# Reading an antibody interface with a Phytophthora NPP1-type protein

The starting design is an antibody Fv that sits across strands and loops of its target, an NPP1-type necrosis inducing-like protein from Phytophthora.

Target: MLSLPHSTDAENSVVVFWDKANFAGNAVQVRRAFMGQTCYNDNVGKPSSITWKNLPTTGRFEGKSKIAFYSERSCKGIVKAWFTTGKDFPTNLALDGLNDNVKSFMLWQINEEPRVYQD

Starting design: VH: QITLKESGPTLVKPTQTLTLTCTVSGFSERYPYDHWIRQPPGKALEWLGVINFAGYTKYNAAFMSRLTITKDNSKNQVVLTMNNMDPVDTATYYCARSDVVDHTFDYWGQGTLVTVSS VL: DIQMTQSPSSLSASVGDRVTITCKASQDIYYDVAWYQQKPGKAPKLLIYDASKRATGVPDRFSGSGYGTDFTFTISSLQPEDIATYFCQQNDPYLYTFGQGTKLEIK

The predicted pose of the binder on its target:
Amino acid sequence: MLSLPHSTDAENSVVVFWDKANFAGNAVQVRRAFMGQTCYNDNVGKPSSITWKNLPTTGRFEGKSKIAFYSERSCKGIVKAWFTTGKDFPTNLALDGLNDNVKSFMLWQINEEPRVYQD
Amino acid sequence: QITLKESGPTLVKPTQTLTLTCTVSGFSERYPYDHWIRQPPGKALEWLGVINFAGYTKYNAAFMSRLTITKDNSKNQVVLTMNNMDPVDTATYYCARSDVVDHTFDYWGQGTLVTVSS
Amino acid sequence: DIQMTQSPSSLSASVGDRVTITCKASQDIYYDVAWYQQKPGKAPKLLIYDASKRATGVPDRFSGSGYGTDFTFTISSLQPEDIATYFCQQNDPYLYTFGQGTKLEIK
């Protein structure tokens, strides 16, 4: 029997991938109980901007967590990360070297080797 | 501080085009979406469409054939144009601004009643 | 399209009463519901977001709960100034649909 994914605090955890800059266009939503240091290979289309809510906020990056987006599957290639507590969402991934080319993402809470998400 | 105010005609004849203007003051990256929402007398609210800061628009499919939303950032105005008005379009029209994360309507204008009749 | 079915359509209660209003979504919307208060002749005011979180400045007597398809809005002790119509809204982007509203009156 399959259970539905839940937020990490039993609330609405979601990462929203927008196909246009400035949080516009069509969106792909990934809803999970996101785990730190786990690589997610979800098909997110060709995003140009990203928002999120209710992600874990504490970790070892100045006491905080980050979310990192990668240009290749399995959390490889070009990467850039943002603090999960901030409201400084990636508004234009082209400026980050990632436009239309996010293939995986990870929640960074500690500096350990990633594990591949198994659904 | 964010404020919104609707202006335009209060009476429109059937088949005519309605043009309403929302004058917006204040901006925050938290609230990049401006919406038009209407409420027929005694009925539920109906979302019509949205325009964001960068000019991207999206419309309710039920209205998209006759609805256009534009904005002029230099004048702080968001304009609703709705063609081929019918008496069933009689409603209070609101502009509203939504939150980038939760997509709730945190700021509303006072609304303007538009009556469509001969 | 997601339909939001709200009940009851009207409600009469006394000051100090606990008031409960429900909203049912036609499909799973997780926690993506907001609740609004609308007084006659006024624009709506956001009270609750994310099913249970109180907007800034909203008194503690207003609360919400629910997950999935079944959502509840509660006023724990009704006050005279709470006369209004209350409605739910699912707020998934570009799928903004509203409940029909519950008109609340004081006995």
């Amino acid at each position: 029997m399959l259970s539905l994914p839940h937020s990490t605090d039993a609330e609405n955890s979601v990462v929203v991938f927008w196909d246009k800059a400035n949080f516009a266009g069509n969106a792909v939503q990934v809803r999970r109980a996101f785990m730190g240091q786990t690589c997610y290979n979800d098909n997110v289309g060709k995003p140009s901007s990203i928002t999120w809510k209710n992600l874990p906020t504490t970790g070892r990056f100045e006491g905080k967590s980050k979310i990192a987006f990668y240009s290749e599957r399995s959390c490889k290639g070009i990467v850039k990360a943002w603090f999960t507590t901030g409201k400084d969402f990636p508004t234009n991934l082209a400026l980050d070297g990632l436009n239309d080319n996010v293939k995986s993402f990870m929640l960074w809470q500690i500096n350990e080797e990633p594990r591949v998400y198994q659904d | 501080q964010i404020t919104l105010k609707e202006s335009g005609p209060t009476l429109v004849k059937p088949t005519q085009t309605l043009t309403l203007t929302c004058t917006v003051s204040g901006f925050s990256e938290r609230y990049p979406y401006d919406h038009w929402i209407r409420q027929p007398p005694g009925k539920a609210l109906e979302w019509l469409g949205v325009i964001n800061f960068a000019g991207y628009t999206k419309y309710n499919a039920a209205f998209m054939s006759r609805l256009t939303i534009t904005k002029d950032n230099s004048k702080n105005q968001v304009v609703l144009t709705m063609n081929n008005m019918d008496p069933v379009d009689t409603a209070t029209y609101y502009c509203a601004r939504s939150d980038v994360v939760d997509h709730t309507f945190d700021y509303w204008g006072q609304g303007t009643l538009v009556t469509v009749s001969s | 399209d997601i339909q939001m079915t709200q009940s009851p359509s009207s409600l009469s209660a006394s000051v100090g009463d606990r008031v409960t209003i429900t909203c049912k979504a036609s499909q799973d919307i997780y926690y993506d519901v907001a609740w609004y208060q609308q007084k006659p002749g006024k624009a709506p005011k956001l009270l609750i977001y994310d099913a249970s979180k109180r907007a800034t400045g909203v008194p503690d007597r207003f609360s919400g709960s629910g997950y999935g398809t079944d959502f509840t809005f509660t006023i724990s002790s009704l006050q005279p100034e709470d006369i209004a119509t209350y409605f739910c809204q699912q707020n998934d982007p570009y799928l903004y649909t509203f409940g029909q509203g519950t008109k609340l009156e004081i006995k």

All structures and binding effects here are inferred by computation, not measured. Numbering runs sequentially along each chain, and antibody residues are marked heavy or light.

The heavy loops meet a largely aromatic target surface that includes Trp18, Phe23 and Phe89. The light loops also reach Trp18, but mostly face polar target residues, among them Asn12, Arg31, Lys53 and Asn54. Each round alters the working design, the best variant so far.

## Light Asp32 to Tyr and light Asp50 to Pro

If the budget covers only variants that improve binding, does this pair qualify? It doesn't; predicted binding falls steeply, and the starting design stays.

Both aspartates form salt bridges with target Lys53, and light Asp32 also pairs with target Arg31. The variant has no reliable pose, plausibly because neither replacement offers a negative charge to this basic patch.

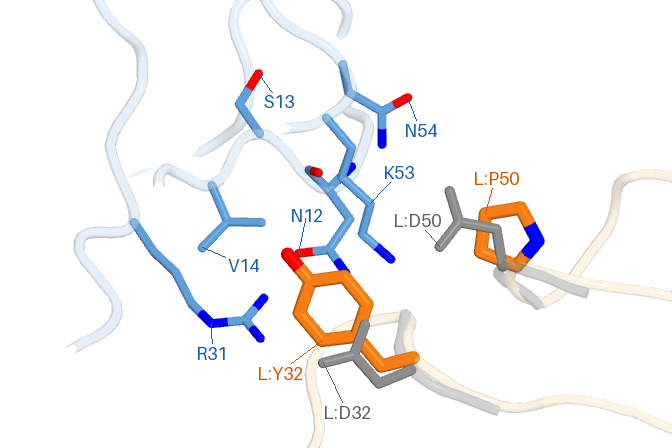
Light Asp32 to Tyr and Asp50 to Pro are overlaid on the earlier pose, with old side chains gray, new ones orange, and target residues, including Arg31 and Lys53, blue. Each close-up shows one of several predicted models, with close polar atoms joined by dashes; the text follows the consensus of the predictions, so the two can differ.

## Heavy Asp102 to Tyr and light Tyr30 to Trp

Are these replacements harmful or helpful to the complex? Helpful, by prediction, and both enter the working design.

Heavy 102 gives up a salt bridge with target Lys53 and rests against that lysine instead. Light Trp30 lies against target Arg31, as the tyrosine does, while light Tyr31 loses contact with target Ala10. Aromatic rings can cover the long side chains of lysine and arginine, which may explain the gain, though neither replacement can be credited alone.

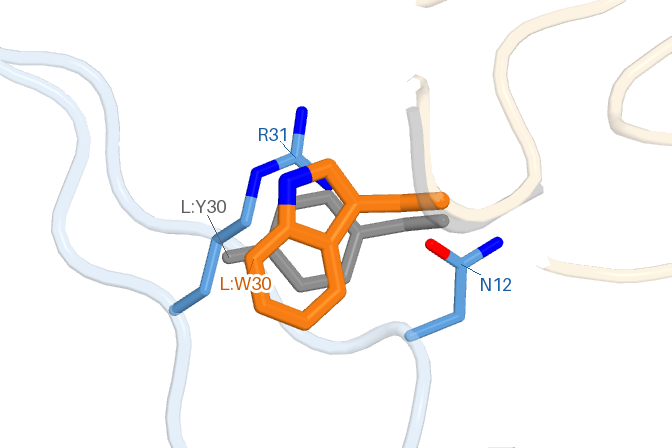
Light Tyr30 to Trp appears beside target Asn12 and Arg31.

## Heavy Val101 to Thr and light Trp30 to Gly

Is this pair expected to increase affinity? No; a large decrease is expected, so neither is kept.

Heavy Val101 nestles against target Lys53 and Phe89, and light Trp30 covers target Arg31. The variant cannot be placed with confidence. Threonine makes the first contact more polar and glycine removes the second, so either could be responsible.

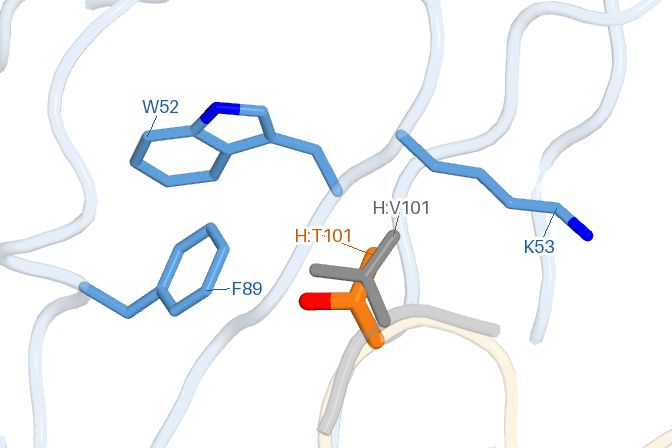
Heavy Val101 to Thr is shown with target Trp52, Lys53 and Phe89.

## Heavy Val100 to Thr and light Asp50 to Ser

How do these look for binding? Poor; modelled binding deteriorates, and the working design stands.

The antibody takes a different pose. Heavy 100 leaves target Phe23, touching target Gln37 and making a backbone-to-backbone hydrogen bond with Cys39. Light Ser50 holds no steady contact, whereas the aspartate bonds to target Asn12, Asn54 and Lys53. The new contacts apparently fail to repay these losses.

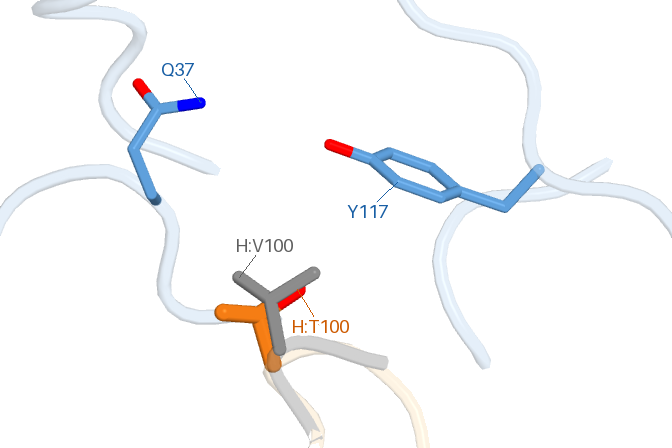
Heavy Val100 to Thr appears near target Gln37 and Tyr117, with the old binder overlaid on the new pose.

## Heavy Val100 to His and heavy His103 to Tyr

Does this pair earn a place on a budget reserved for better binders? It doesn't; computed binding drops sharply, and both are set aside.

In the working design, heavy Val100 touches target Phe23 and heavy His103 touches target Trp18. Larger side chains may crowd these rings, but there is no trustworthy pose to confirm it.

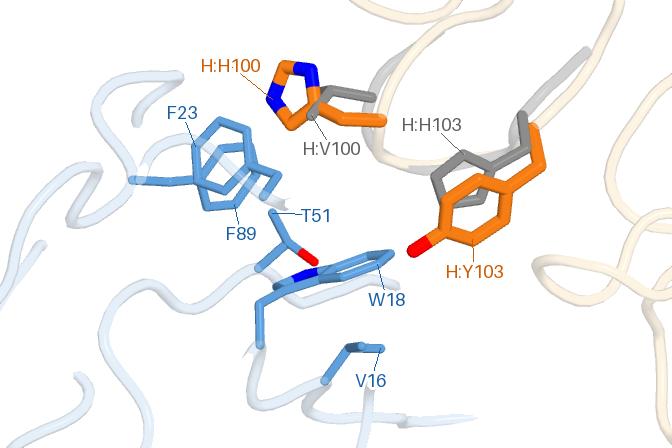
Heavy Val100 to His and His103 to Tyr are drawn with target Trp18, Phe23 and Phe89.

## Heavy Tyr102 to Val and light Asp50 to Phe

Do these help or harm the complex? They are predicted to harm it greatly and are dropped.

Both original residues engage target Lys53, the tyrosine through packing and the aspartate through charge. Valine has less reach, and phenylalanine cannot supply the salt bridge or the hydrogen bonds to target Asn12 and Asn54. That may be why no convincing pose emerges.

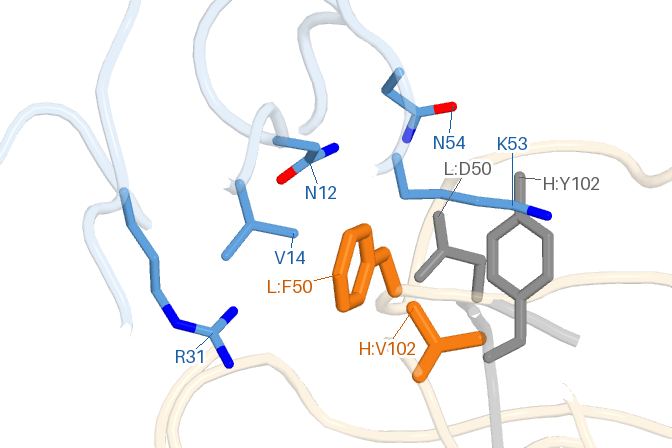
Heavy Tyr102 to Val and light Asp50 to Phe appear with target Asn12, Lys53 and Asn54.

## Heavy Arg30 to Lys and heavy Tyr56 to Leu

Should affinity rise with this pair? No; a steep fall is expected, leaving the working design unchanged.

Heavy Arg30 only grazes target Phe89, while heavy Tyr56 spreads over target Lys20, Ala24 and Gly25. The variant's placement is uncertain. Lysine preserves the charge, so losing a flat ring against that loop seems the likelier cause.

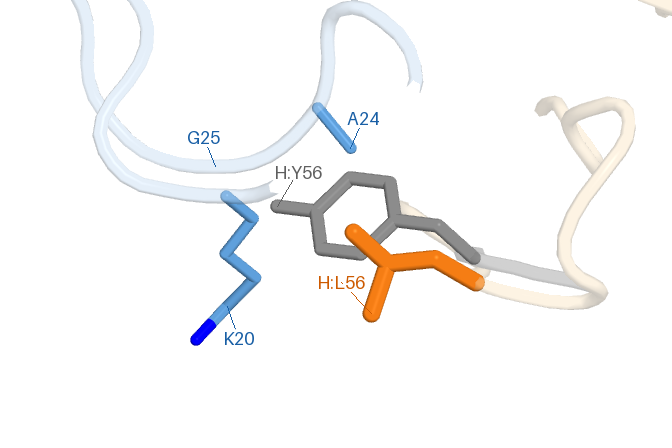
Heavy Tyr56 to Leu is overlaid on the earlier pose beside target Lys20, Ala24 and Gly25.

## Heavy Tyr56 to Asp and light Trp30 to Asp

What is the outlook for binding with these aspartates? Very poor; predicted binding weakens greatly, and neither is adopted.

The outgoing rings contact target Lys20 and Arg31 respectively, so acids might seem suitable partners. Yet no dependable pose results. Short aspartates probably cannot replace the broad surfaces of the rings, even near an opposite charge.

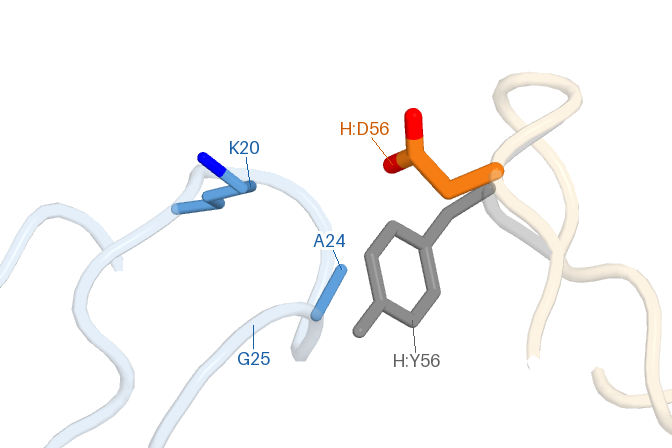
Heavy Tyr56 to Asp is overlaid on the earlier pose near target Lys20, Ala24 and Gly25.

## Heavy Phe53 to Tyr and light Trp30 to Tyr

With funds only for improvements, does this variant qualify? It doesn't; predicted binding is about flat, so the working design stays.

Heavy Tyr53 retains the ring contact with target Asn22 and adds a hydrogen bond to it. Light 30 still leans on target Arg31. Elsewhere, light Tyr94 bonds to the backbone of target Gly25, and heavy Glu29 is no longer close to the like charge of target Asp88. These favorable-looking changes do not explain the level result.

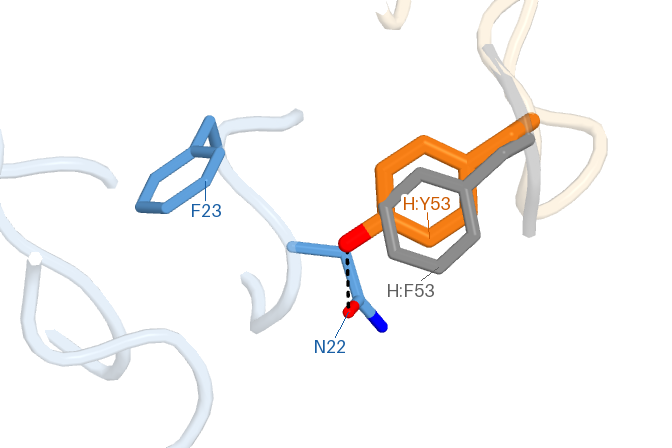
Heavy Phe53 to Tyr is shown beside target Asn22 and Phe23.

## Heavy Val100 to Gly and light Trp30 to Gly

Are these glycines harmful or helpful? Very harmful, according to the prediction, and both are discarded.

They remove the side chains that meet target Phe23 and Arg31, and the variant finds no clear pose. Lost contact surface and more flexible loops could both contribute.

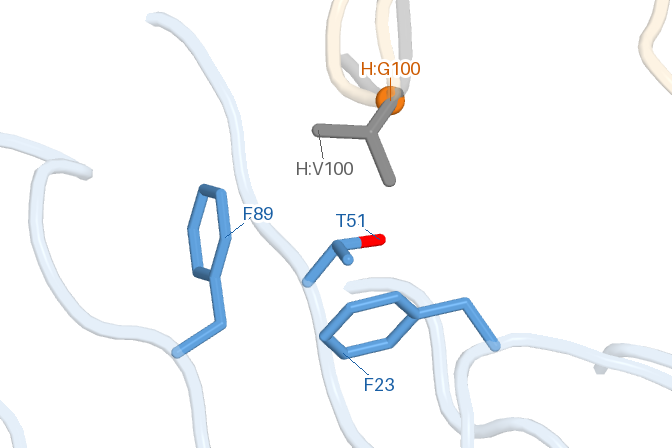
Heavy Val100 to Gly is overlaid on the earlier pose with target Phe23, Thr51 and Phe89.

## Light Tyr31 to His and light Asp32 to Glu

Is higher affinity expected from these replacements? No; much lower affinity is expected, and neither carries forward.

Light Tyr31 rests on target Asn12, and light Asp32 bridges target Arg31 and Lys53. Although a ring and a negative charge remain, the variant cannot be reliably positioned. Glutamate may be too long for the site, or histidine too small and polar to stand in for tyrosine.

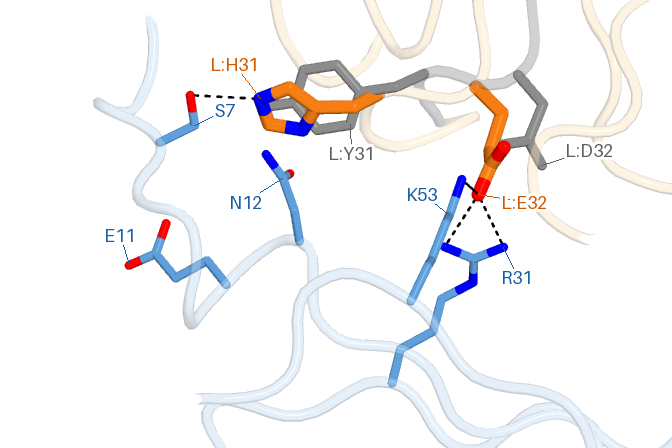
Light Tyr31 to His and Asp32 to Glu appear with target Asn12, Arg31 and Lys53.

## Heavy Arg30 to Lys and heavy Tyr102 to Lys

How do two lysines look for binding? Very poor; computed binding declines sharply, and the working design holds.

Heavy Arg30 has only its faint contact with target Phe89 to lose. At heavy 102, however, a positive charge replaces the ring against target Lys53. Repulsion is a reasonable inference, though the pose is unresolved.

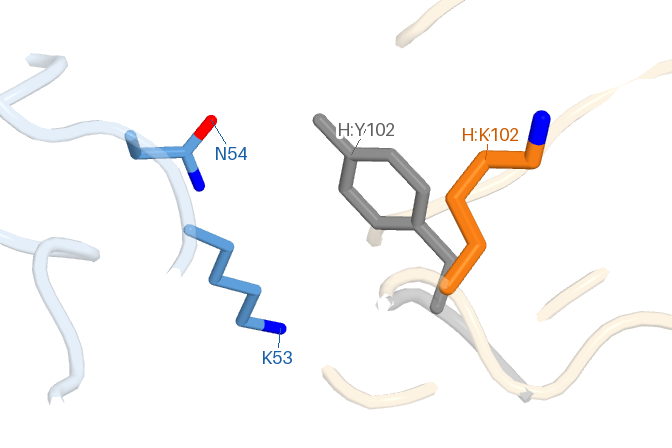
Heavy Tyr102 to Lys is overlaid on the earlier pose beside target Lys53 and Asn54.

## Heavy Tyr56 to Val and light Asp32 to Ala

Is this pair worth funding if only stronger binding counts? It isn't; predicted binding goes far down, and both are left behind.

Valine offers less surface than tyrosine to target Lys20, Ala24 and Gly25, and alanine cannot form salt bridges with target Arg31 and Lys53. Either loss might account for the lack of a credible pose.

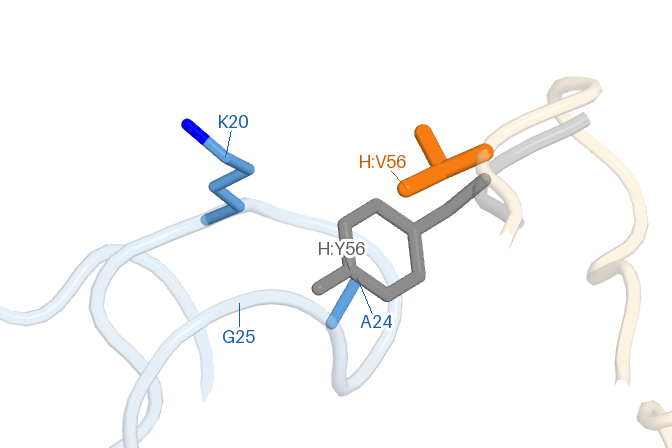
Heavy Tyr56 to Val is overlaid on the earlier pose with target Lys20, Ala24 and Gly25.

## Heavy Glu29 to Leu and heavy Arg30 to Lys

Is this combination harmful or helpful to the complex? It is modelled as helpful, and both replacements join the working design.

Heavy Glu29 sits near another acid, target Asp88; leucine removes that charge without making a lasting contact itself. Where arginine merely brushes target Phe89, heavy Lys30 lies along target Lys87 and forms a salt bridge with Asp88. Heavy Tyr31 gains contacts with target Phe23, Phe89 and Thr91, although heavy Tyr56 loses target Lys20.

The same lysine appears in two much poorer variants. Their other replacements may be to blame, or the lysine may help only once the neighboring acid is gone.

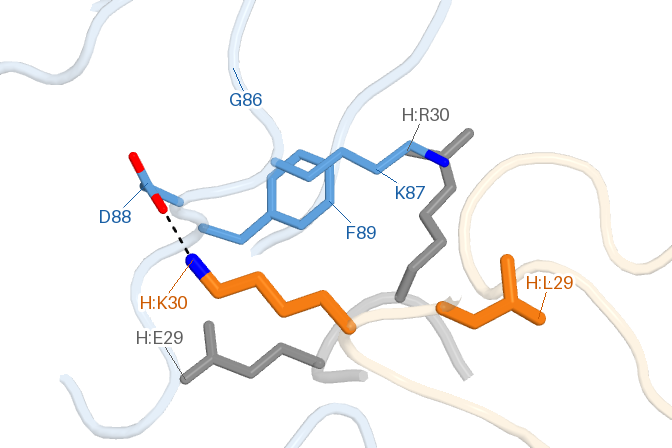
Heavy Glu29 to Leu and Arg30 to Lys are drawn with target Lys87, Asp88 and Phe89.

## Heavy Val101 to Glu and light Asp50 to Thr

Are these expected to raise affinity? No; a decrease is expected, so neither is retained.

Heavy Val101 touches target Lys53, Lys87 and Phe89. Glutamate keeps the Phe89 contact and forms a salt bridge with Lys87, but loses Lys53. Light Thr50 only skims target Asn54, giving up the aspartate's hydrogen bonds and salt bridge. These losses seem to outweigh the gains, which include a hydrogen bond from light Tyr31 to the backbone of target Asn12.

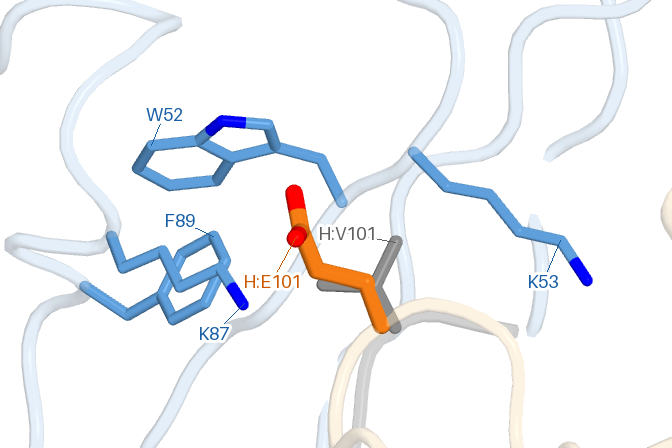
Heavy Val101 to Glu appears among target Trp52, Lys53, Lys87 and Phe89.

## Heavy Asn52 to Phe and heavy Asp99 to Glu

How does this pair look for binding? Poor; predicted binding worsens, and the working design remains.

Heavy 52 trades a hydrogen bond to the backbone of target Asn22 for nonpolar contact with target Phe23 and Ala24. Heavy 99 keeps its salt bridge with target Lys87. Light Tyr94 gains contacts with target Asn26 and Ala27, while light Asp92 loses its hydrogen bond to target Gln29. The lost bonds may matter more, but the contacts do not settle the cause.

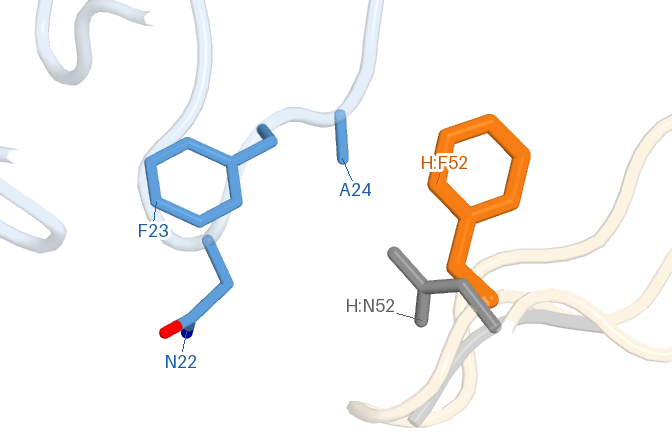
Heavy Asn52 to Phe is shown with target Asn22, Phe23 and Ala24.

## Heavy Tyr33 to Trp and light Trp30 to Tyr

If only improved binders fit the budget, does this one qualify? It qualifies; predicted binding goes up, and it becomes the working design.

Heavy 33 exchanges a hydrogen bond to the backbone of target Phe23 for contact with target Trp18. Light Tyr30 stays against target Arg31, and light Tyr31 gains target Asp9. The same light replacement appears in the roughly neutral variant above, which suggests, without proving, that the meeting of the two tryptophans supplies the gain.

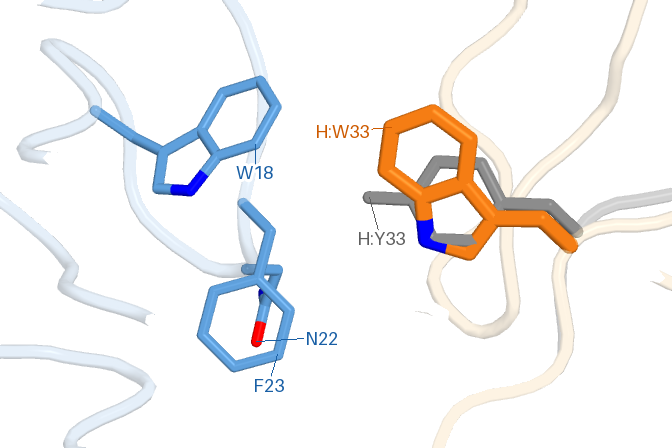
Heavy Tyr33 to Trp appears beside target Trp18, Asn22 and Phe23.

## The resulting design and what the target wants

The best design of the series is: VH: QITLKESGPTLVKPTQTLTLTCTVSGFSLKYPWDHWIRQPPGKALEWLGVINFAGYTKYNAAFMSRLTITKDNSKNQVVLTMNNMDPVDTATYYCARSDVVYHTFDYWGQGTLVTVSS VL: DIQMTQSPSSLSASVGDRVTITCKASQDIYYDVAWYQQKPGKAPKLLIYDASKRATGVPDRFSGSGYGTDFTFTISSLQPEDIATYFCQQNDPYLYTFGQGTKLEIK

It carries heavy Glu29 to Leu, Arg30 to Lys, Tyr33 to Trp and Asp102 to Tyr, with the light chain back at its starting sequence. Its predicted binding is far better than that of the starting design, and its interface is modelled with moderate confidence.

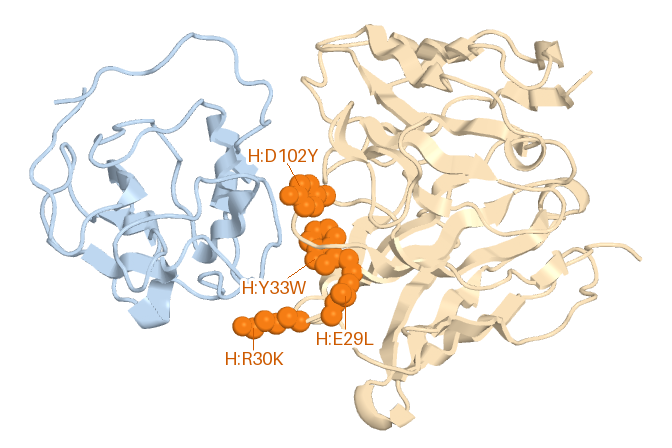
The whole final complex shows the target in pale blue, the binder in pale orange, and side chains that differ from the start as orange spheres.

Because replacements come in pairs, preferences at single positions remain inferences. Around target Arg31 and Lys53, the predictions favor acids and rings together: aspartates at light 32 and 50 for salt bridges, with tyrosine at heavy 102 and tyrosine or tryptophan at light 30 for packing.

Across target Trp18, Phe23 and Phe89, they favor heavy Trp33 and Tyr31 with compact valines at heavy 100 and 101. The target loop around Asn22 and Ala24 appears to suit a hydrogen bond from heavy Asn52 and a ring at heavy 56. Near target Lys87 and Asp88, they favor matched charges: an acid at heavy 99, lysine at heavy 30 and an uncharged heavy 29.

The predictions argue against replacing light Asp32 or Asp50, stripping the rings from light 30 or heavy 56 and 102, placing positive charge beside target Lys53, or exchanging heavy Val100 and Val101 for polar residues.